The target is the (S)-ureidoglycine aminohydrolase cupin domain-containing protein from Dietzia lutea.

Target sequence: MTYPDARIISGDPAAVGLRLFQSDDGRVASGFARHAPSEVWIELPVDEVLLCLEGHVTITPDEGEPVDVRPGELVWLPAGTNATWRFHETTVDVFNVVKRAQA

Starting nanobody, numbered sequentially along the chain: QVQLVQSGGGLVQAGGSLRLSCAASVRLSDLTAMGWYRQAPGKQRELVADIRRGGSTNYADSGKGRFTISRDNAKNTVYLQMNRLKPEDTAVYYCHAQEGGWYPKFAWGQGTQVTVSS

Here is the predicted structure of the unmutated complex.
């Protein structure tokens, strides 16, 4: 079973999360997360759809263009996206993650 | 929740060595990473070194070549060997662990002061 991996680059994200839903097969989960100002590199082995509720995060893929995510904005991060997440301020989001089927 | 208990630290003269230890309340194989961060007064907490579940290690430039992270899976413990210490290494050192899941969860040890006198 592969989970997202992370490395804190600076600060303390003080991450707090609440999982609201998880499918019976364990492949889908949804919930809320809050991060304090920080910078975190995240290895993402699952698809993630993220809705920002409060704050501001910039997501910079290792290979790709940075994406600013502000309240009301929705972003999709494909499985295999490794990126640096910079939380400019306390940020609250809704996450939805989906594990891809194994080949 | 993962509990992390640190030991080691203290006062040492420049050029000296210290070894920090951190014991986890779970098996290290249940964590995706463990490591050490430090925080000097007025600064943000910053990475010193970490070791991933698979054994790969990463070091910040400030300690590269002087610091070595290692683990003992049987004791659920991670160690930071710090050699050739400098006054700039003075900080509170925090053990850090990451749990996997649908979102990375982080745990911190209580912190230990390392003071390097000239």
């Amino acid at each position: 079973m592969t989970y997202p991996d992370a490395r804190i680059i600076s600060g303390d994200p003080a991450a707090v999360g609440l999982r609201l839903f998880q499918s019976d097969d364990g492949r889908v989960a949804s919930g809320f997360a809050r991060h304090a100002p920080s910078e975190v590199w995240i290895e993402l082995p699952v698809d993630e759809v993220l809705l920002c509720l409060e704050g501001h995060v910039t997501i910079t893929p290792d290979e790709g263009e940075p994406v600013d995510v502000r309240p009301g904005e929705l972003v999709w991060l494909p499985a295999g996206t490794n990126a640096t997440w910079r939380f400019h301020e306390t940020t609250v989001d809704v996450f939805n993650v989906v594990k891809r089927a194994q080949a | 929740q993962v509990q992390l208990v640190q030991s080691g630290g203290g006062l040492v003269q420049a050029g000296g060595s210290l070894r920090l230890s951190c014991a986890a309340s779970v098996r290290l194989s249940d964590l995706t990473a463990m490591g050490w961060y430090r925080q000097a007064p007025g600064k943000q907490r910053e990475l010193v070194a970490d070791i991933r579940r698979g054994g790969s290690t990463n070091y910040a430039d400030s300690g590269k070549g002087r610091f070595t992270i290692s683990r003992d899976n049987a004791k659920n413990t991670v160690y930071l060997q710090m050699n050739r210490l400098k006054p700039e290494d003075t900080a509170v050192y925090y053990c850090h662990a990451q749990e996997g899941g649908w979102y990375p969860k982080f745990a911190w040890g209580q912190g230990t002061q390392v003071t390097v006198s000239s």

All structures and outcomes here are computed predictions, and none has been measured in the lab.

Trial 1 introduces p.Gly100Asn in the nanobody's CDR3, and the design ranks far higher than the start. Glycine only grazes target Tyr3, whereas asparagine has a side chain to lay against it. Nearby, binder Trp102 gains contact with target Met1 and Pro4, and binder Thr32 with target Asp5, though a few contacts elsewhere lapse. A closer fit around the target's N-terminus probably explains the gain. This design becomes the incumbent.

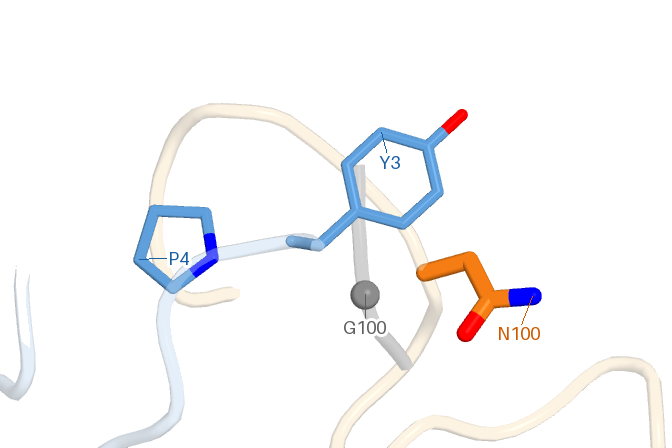
The p.Gly100Asn site beside target Tyr3 and Pro4, with the old residue in gray, the new one in orange and the target's residues in blue. Here and below, any dashes link polar atoms that lie close in one sampled model; the description keeps to bonds found in a majority of the models.

Trial 2 pairs p.Arg52Asp with p.Asn100Thr and ranks far lower, with no reliable binding mode predicted. In the incumbent, CDR2's Arg52 forms a salt bridge with target Asp5, so aspartate would replace attraction with repulsion. The contact between binder Asn100 and target Tyr3 is also at stake, and either mutation could be responsible.

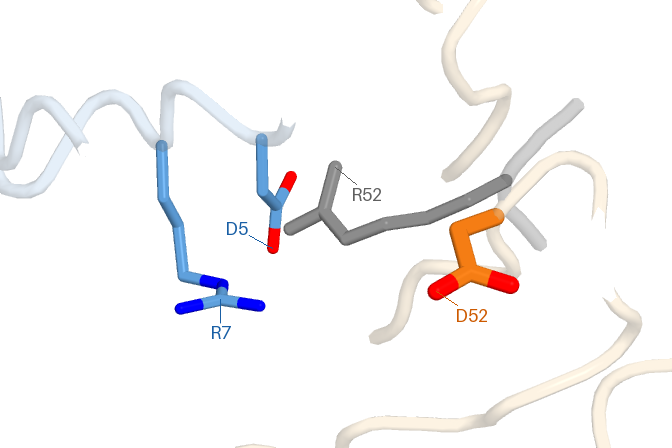
The p.Arg52Asp mutation with target Asp5 and Arg7.

With p.Arg52Lys and p.Trp102Ile, trial 3 also ranks far lower, and the model cannot settle on a complex. Lysine keeps the charge that suits target Asp5, which makes the CDR3 change the likelier culprit. Binder Trp102 spreads across target Met1, Tyr3, Pro4, Ala29, Val46, Phe95 and Val97, a largely hydrophobic surface that isoleucine may be too small to cover.

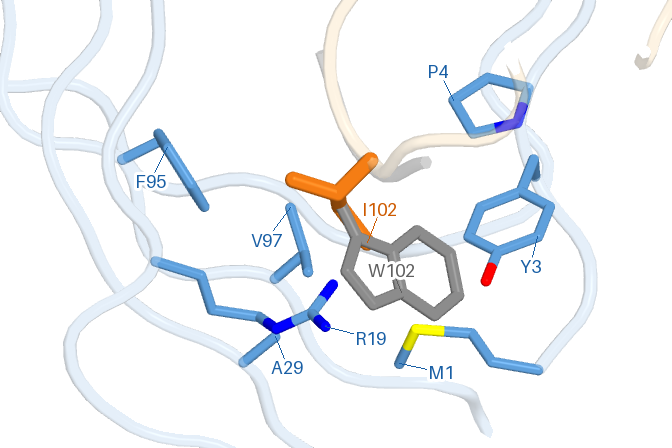
The p.Trp102Ile mutation among target Met1, Tyr3, Pro4, Ala29, Phe95 and Val97.

Trial 4 combines p.Asn100Tyr and p.Tyr103Arg. It ranks far below the incumbent and yields no dependable placement. Binder Tyr103 lies against target Ala15, Val16, Gly17, Ala33 and Phe95, and hydrogen-bonds to the Gly17 backbone. Arginine would bring a charge into these mostly nonpolar surroundings, while a ring at binder position 100 might crowd target Tyr3.

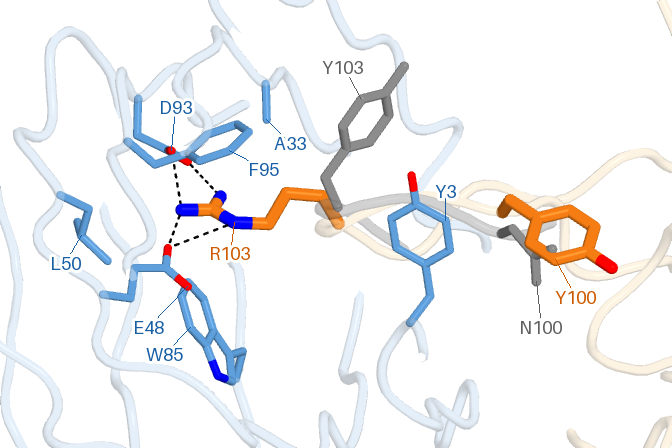
The p.Tyr103Arg and p.Asn100Tyr mutations near target Tyr3, Ala33, Glu48 and Phe95.

In trial 5, p.Thr32Val, p.Tyr103Arg and p.Lys105Trp together rank far lower, again without a trustworthy complex. Before the change, CDR1's Thr32 rests against target Asp5, and CDR3's Lys105 only brushes target Ala15. Arginine at binder position 103 is shared with the previous trial, which casts suspicion on it without isolating it.

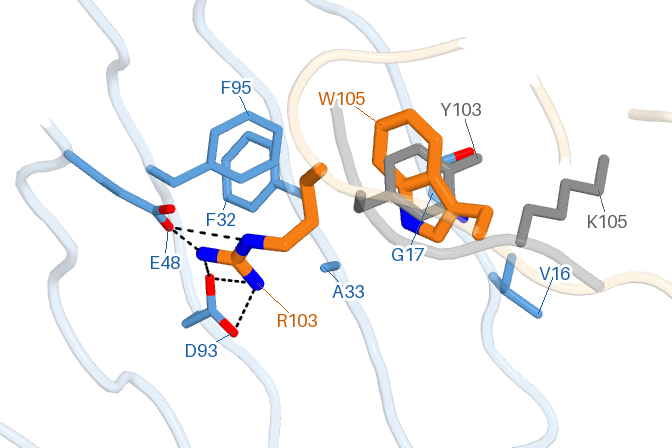
The p.Tyr103Arg and p.Lys105Trp mutations near target Val16, Gly17, Ala33 and Phe95.

Trial 6 makes p.Thr32Leu, p.Arg52Lys and p.Tyr103Trp, and the result ranks far lower, its position on the target uncertain. The first two alter side chains that meet target Asp5. Tryptophan at binder position 103 stays aromatic but may be too bulky for the space by target Ala33 and Phe95.

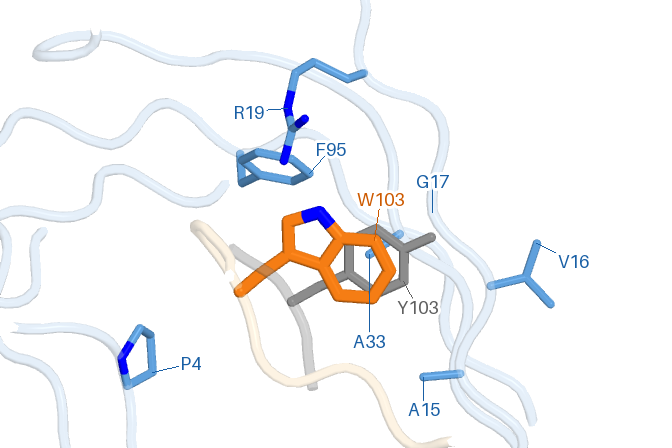
The p.Tyr103Trp mutation with target Ala15, Val16, Gly17, Ala33 and Phe95.

The mutations p.Asp50Tyr and p.Gln98Phe leave trial 7 ranking far lower, with no credible docking. CDR2's Asp50 makes a salt bridge to target Arg7, and CDR3's Gln98 hydrogen-bonds to the backbone of target Pro4 and Ala6. Neither replacement can reproduce those interactions, and fitting two new rings into this polar region may be the larger difficulty.

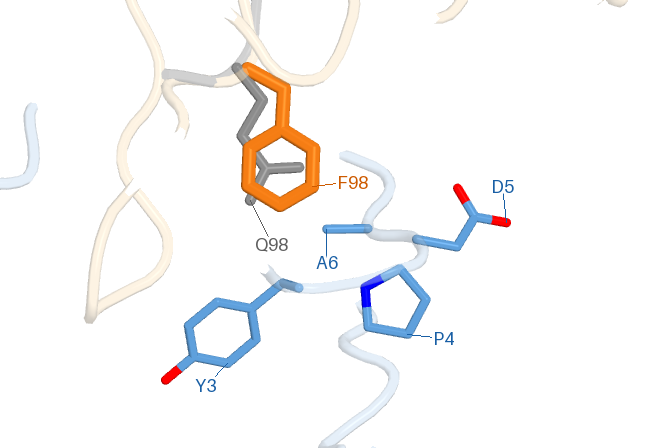
The p.Gln98Phe mutation beside target Tyr3, Pro4, Asp5 and Ala6.

Trial 8, with p.Arg52Asn and p.Phe106Ile, ranks far lower and gives no convincing complex either. Asparagine lacks the charge to pair with target Asp5. In CDR3, isoleucine replaces a ring that covers target Ala6, Ile8 and Pro13. Both losses are plausible causes.

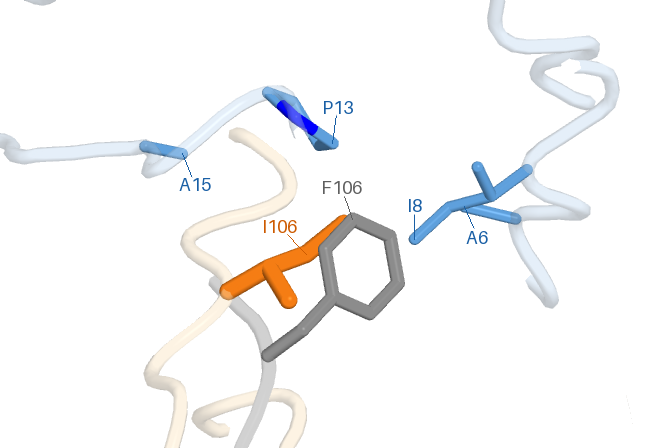
The p.Phe106Ile mutation with target Ala6, Ile8, Pro13 and Ala15.

Trial 9 brings together p.Ala33Lys, p.Trp102Tyr and p.Tyr103Ile, and it ranks higher. In CDR1, alanine has no lasting contact, but lysine reaches target Asp5 for a salt bridge and hydrogen-bonds to the backbone of target Ala6. Binder Tyr102 keeps a ring against target Tyr3, Ala29, Val46 and Val97 and adds a hydrogen bond to the Gly26 backbone. Binder Ile103 retains the nonpolar contact with target Ala33 and Phe95, so an aromatic residue is evidently optional there.

The design advances despite losing the salt bridge from binder Asp50 to target Arg7. Lysine's new bonds are an appealing explanation, but the credit cannot be divided. All three mutations enter the incumbent.

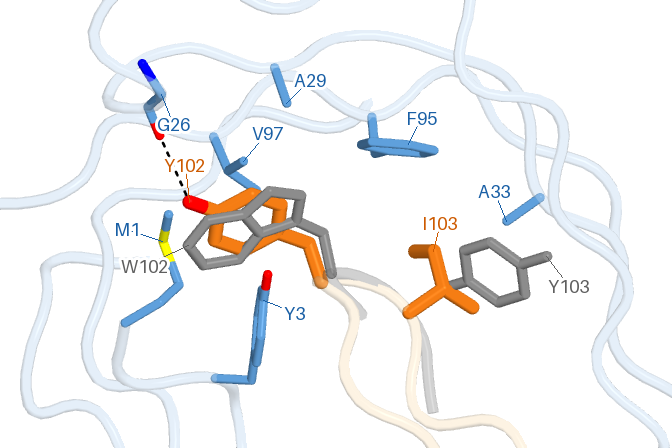
The p.Trp102Tyr and p.Tyr103Ile mutations with target Tyr3, Gly26, Ala29, Ala33, Phe95 and Val97.

A higher rank follows in trial 10 from p.Thr32Val, p.Arg52Lys, p.Asn58Tyr and p.Lys105Thr. Binder Lys52 preserves the salt bridge to target Asp5, and Val32, like the threonine it replaces, only skims the target's N-terminus. The new contacts come from CDR2's Tyr58, which meets target Arg7 where asparagine made no steady contact, and from Thr105, which sits more closely against target Ala15 than lysine did.

All four are carried forward. Both p.Thr32Val and p.Arg52Lys appeared in earlier, much lower-ranked designs, a reminder that a poor combination does not condemn each of its members.

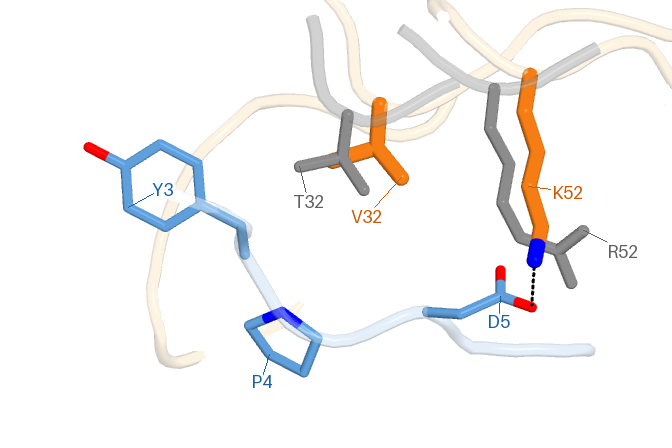
The p.Thr32Val and p.Arg52Lys mutations near target Tyr3, Pro4 and Asp5.

Trial 11 tests p.Tyr102Phe with p.Pro104Phe and ranks far lower. Without its hydroxyl, the ring at binder position 102 leaves target Tyr3, Val46 and Val97 for Arg19, Ala29 and Phe95. At binder position 104, phenylalanine keeps proline's contact with target Ile42 but trades Ala6 for Pro4. Removing proline's backbone constraint may also reshape CDR3, so the hydroxyl alone cannot be blamed.

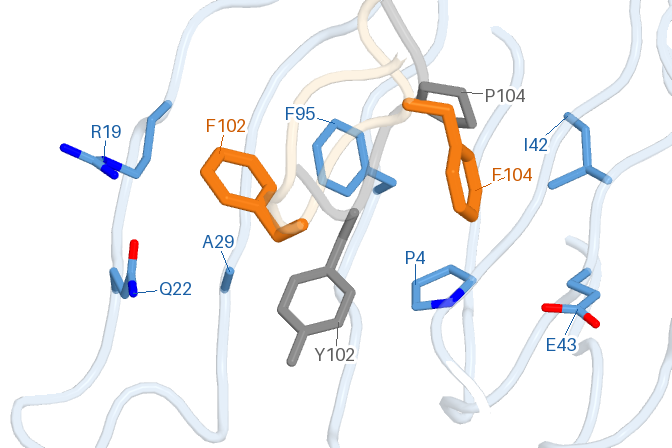
The p.Tyr102Phe and p.Pro104Phe mutations with target Pro4, Arg19, Ala29, Ile42 and Phe95.

On its own, p.Phe106Asn ranks far lower in trial 12. Phenylalanine fits against target Ala6, Ile8 and Pro13, while the smaller, polar asparagine loses Ala6 and hardly reaches the other two. This single change is good evidence that the patch favors a large hydrophobic partner.

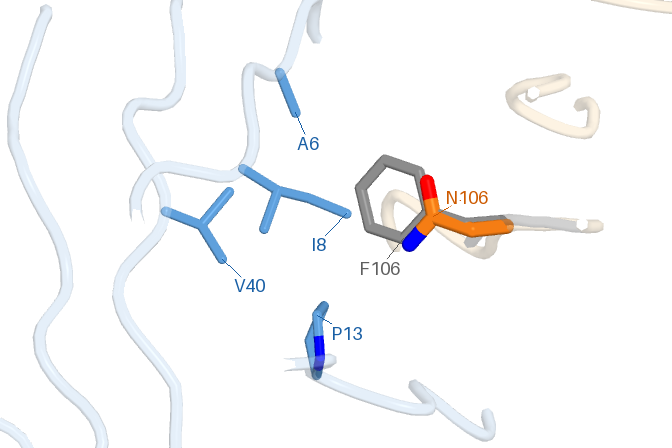
The p.Phe106Asn mutation with target Ala6, Ile8 and Pro13.

Trial 13 carries p.Tyr58His, p.Gly101Leu, p.Tyr102Ser and p.Thr105Val, and ranks far beneath the incumbent. Binder His58 still meets target Arg7, and Leu101 stays as peripheral as glycine was. Binder Ser102, however, gives up target Tyr3, Val46 and Val97 and meets only Phe95, while Val105 loosens the contact with target Ala15. Losing the ring at 102 looks the most costly.

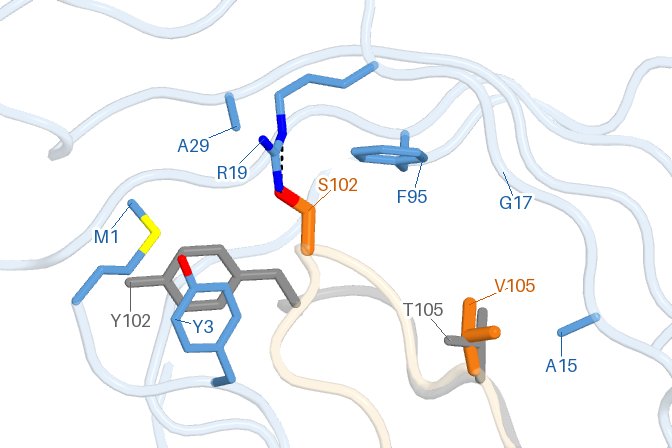
The p.Tyr102Ser and p.Thr105Val mutations near target Tyr3, Ala15, Ala29 and Phe95.

In trial 14, p.Gln98Met ranks about level with the incumbent. Glutamine's hydrogen bonds to the backbone of target Pro4 and Ala6 give way to methionine's close contact with target Tyr3, Asp5 and Ala6. Binder Tyr102 gains hydrogen bonds to target Tyr3 and Gln22 but leaves Val97, and binder Asn100 loses Tyr3. The exchanges seem to cancel, suggesting that a flexible side chain can do without those backbone bonds. The incumbent keeps glutamine.

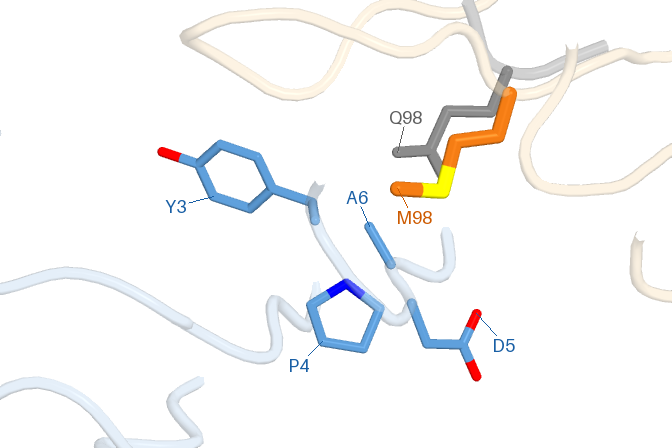
The p.Gln98Met mutation beside target Tyr3, Pro4, Asp5 and Ala6.

Trial 15 pairs p.Gly54Asp in CDR2 with p.His96Ile in CDR3, and the design ranks higher. Binder position 54 has no steady target contact before or after, and isoleucine, like histidine, only grazes target Ile8, so their own contacts do not explain the gain. The effect may be indirect: binder Lys33 draws closer to target Asp5, and framework Arg45 gains a hydrogen bond to the backbone of target Gly11. Both mutations are kept.

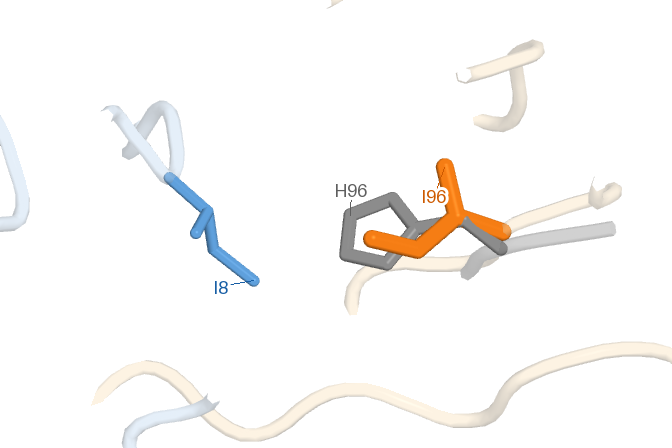
The p.His96Ile mutation next to target Ile8.

With p.Tyr58Gly, p.Asn100Tyr and p.Phe106Ser, trial 16 ranks far lower, and no reliable complex emerges. Binder Tyr58 by now has only slight contact with target Arg7. The other mutations probably matter more, since one replaces the asparagine beside target Tyr3 and the other strips the ring from target Ala6, Ile8 and Pro13.

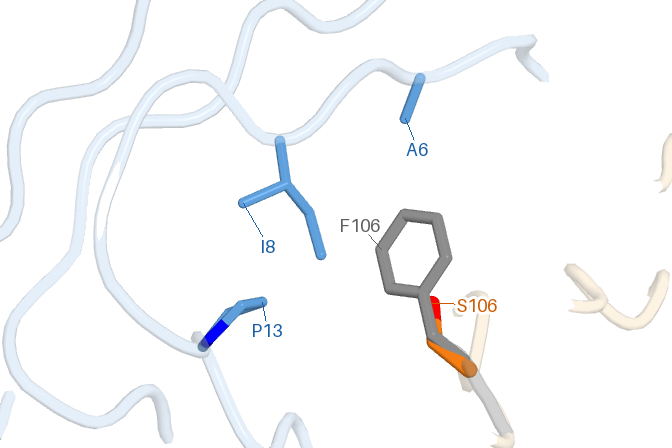
The p.Phe106Ser mutation, laid onto the earlier design's pose, with target Ala6, Ile8 and Pro13.

The best design overall comes from trial 15. It ranks far higher than the start, and its interface is predicted with confidence.

Final sequence: QVQLVQSGGGLVQAGGSLRLSCAASVRLSDLVKMGWYRQAPGKQRELVADIKRDGSTYYADSGKGRFTISRDNAKNTVYLQMNRLKPEDTAVYYCIAQENGYIPTFAWGQGTQVTVSS

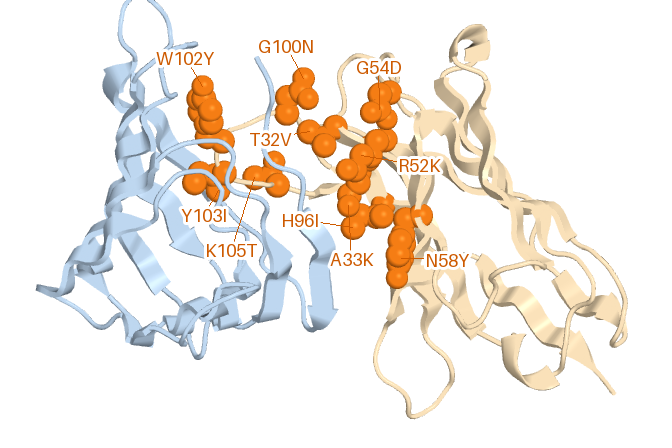
The final complex, with the target in pale blue, the nanobody in pale orange and side chains that differ from the start as orange spheres.

The predictions favor a nanobody that follows the target's N-terminal stretch with a mix of charge, hydrogen bonds and hydrophobic contact. Target Asp5 is best met with positive charge, supplied by binder Lys33 and Lys52. Binder Asn100 lies against target Tyr3, and binder position 98 accepts flexible glutamine or methionine. The framework contributes too, with Tyr37 and Trp108 at target Ile8, Leu47 at target Arg7 and Arg45 at target Gly11.

CDR3 supplies most of the hydrophobic cover. The favored binder residues are Phe106 over target Ala6, Ile8 and Pro13, tyrosine or tryptophan at 102 by target Tyr3, Val46 and Val97, and a nonpolar residue such as Ile103 against target Ala33 and Phe95. Binder Pro104 and Thr105 fill in at target Ile42 and Ala15.

The clearest thing to avoid is a small polar residue at binder position 106. On weaker evidence, from combined mutations, the predictions also disfavor losing the positive charge at 52, a non-aromatic residue at 102, arginine or tryptophan at 103, and new rings at 98, 100 or 104.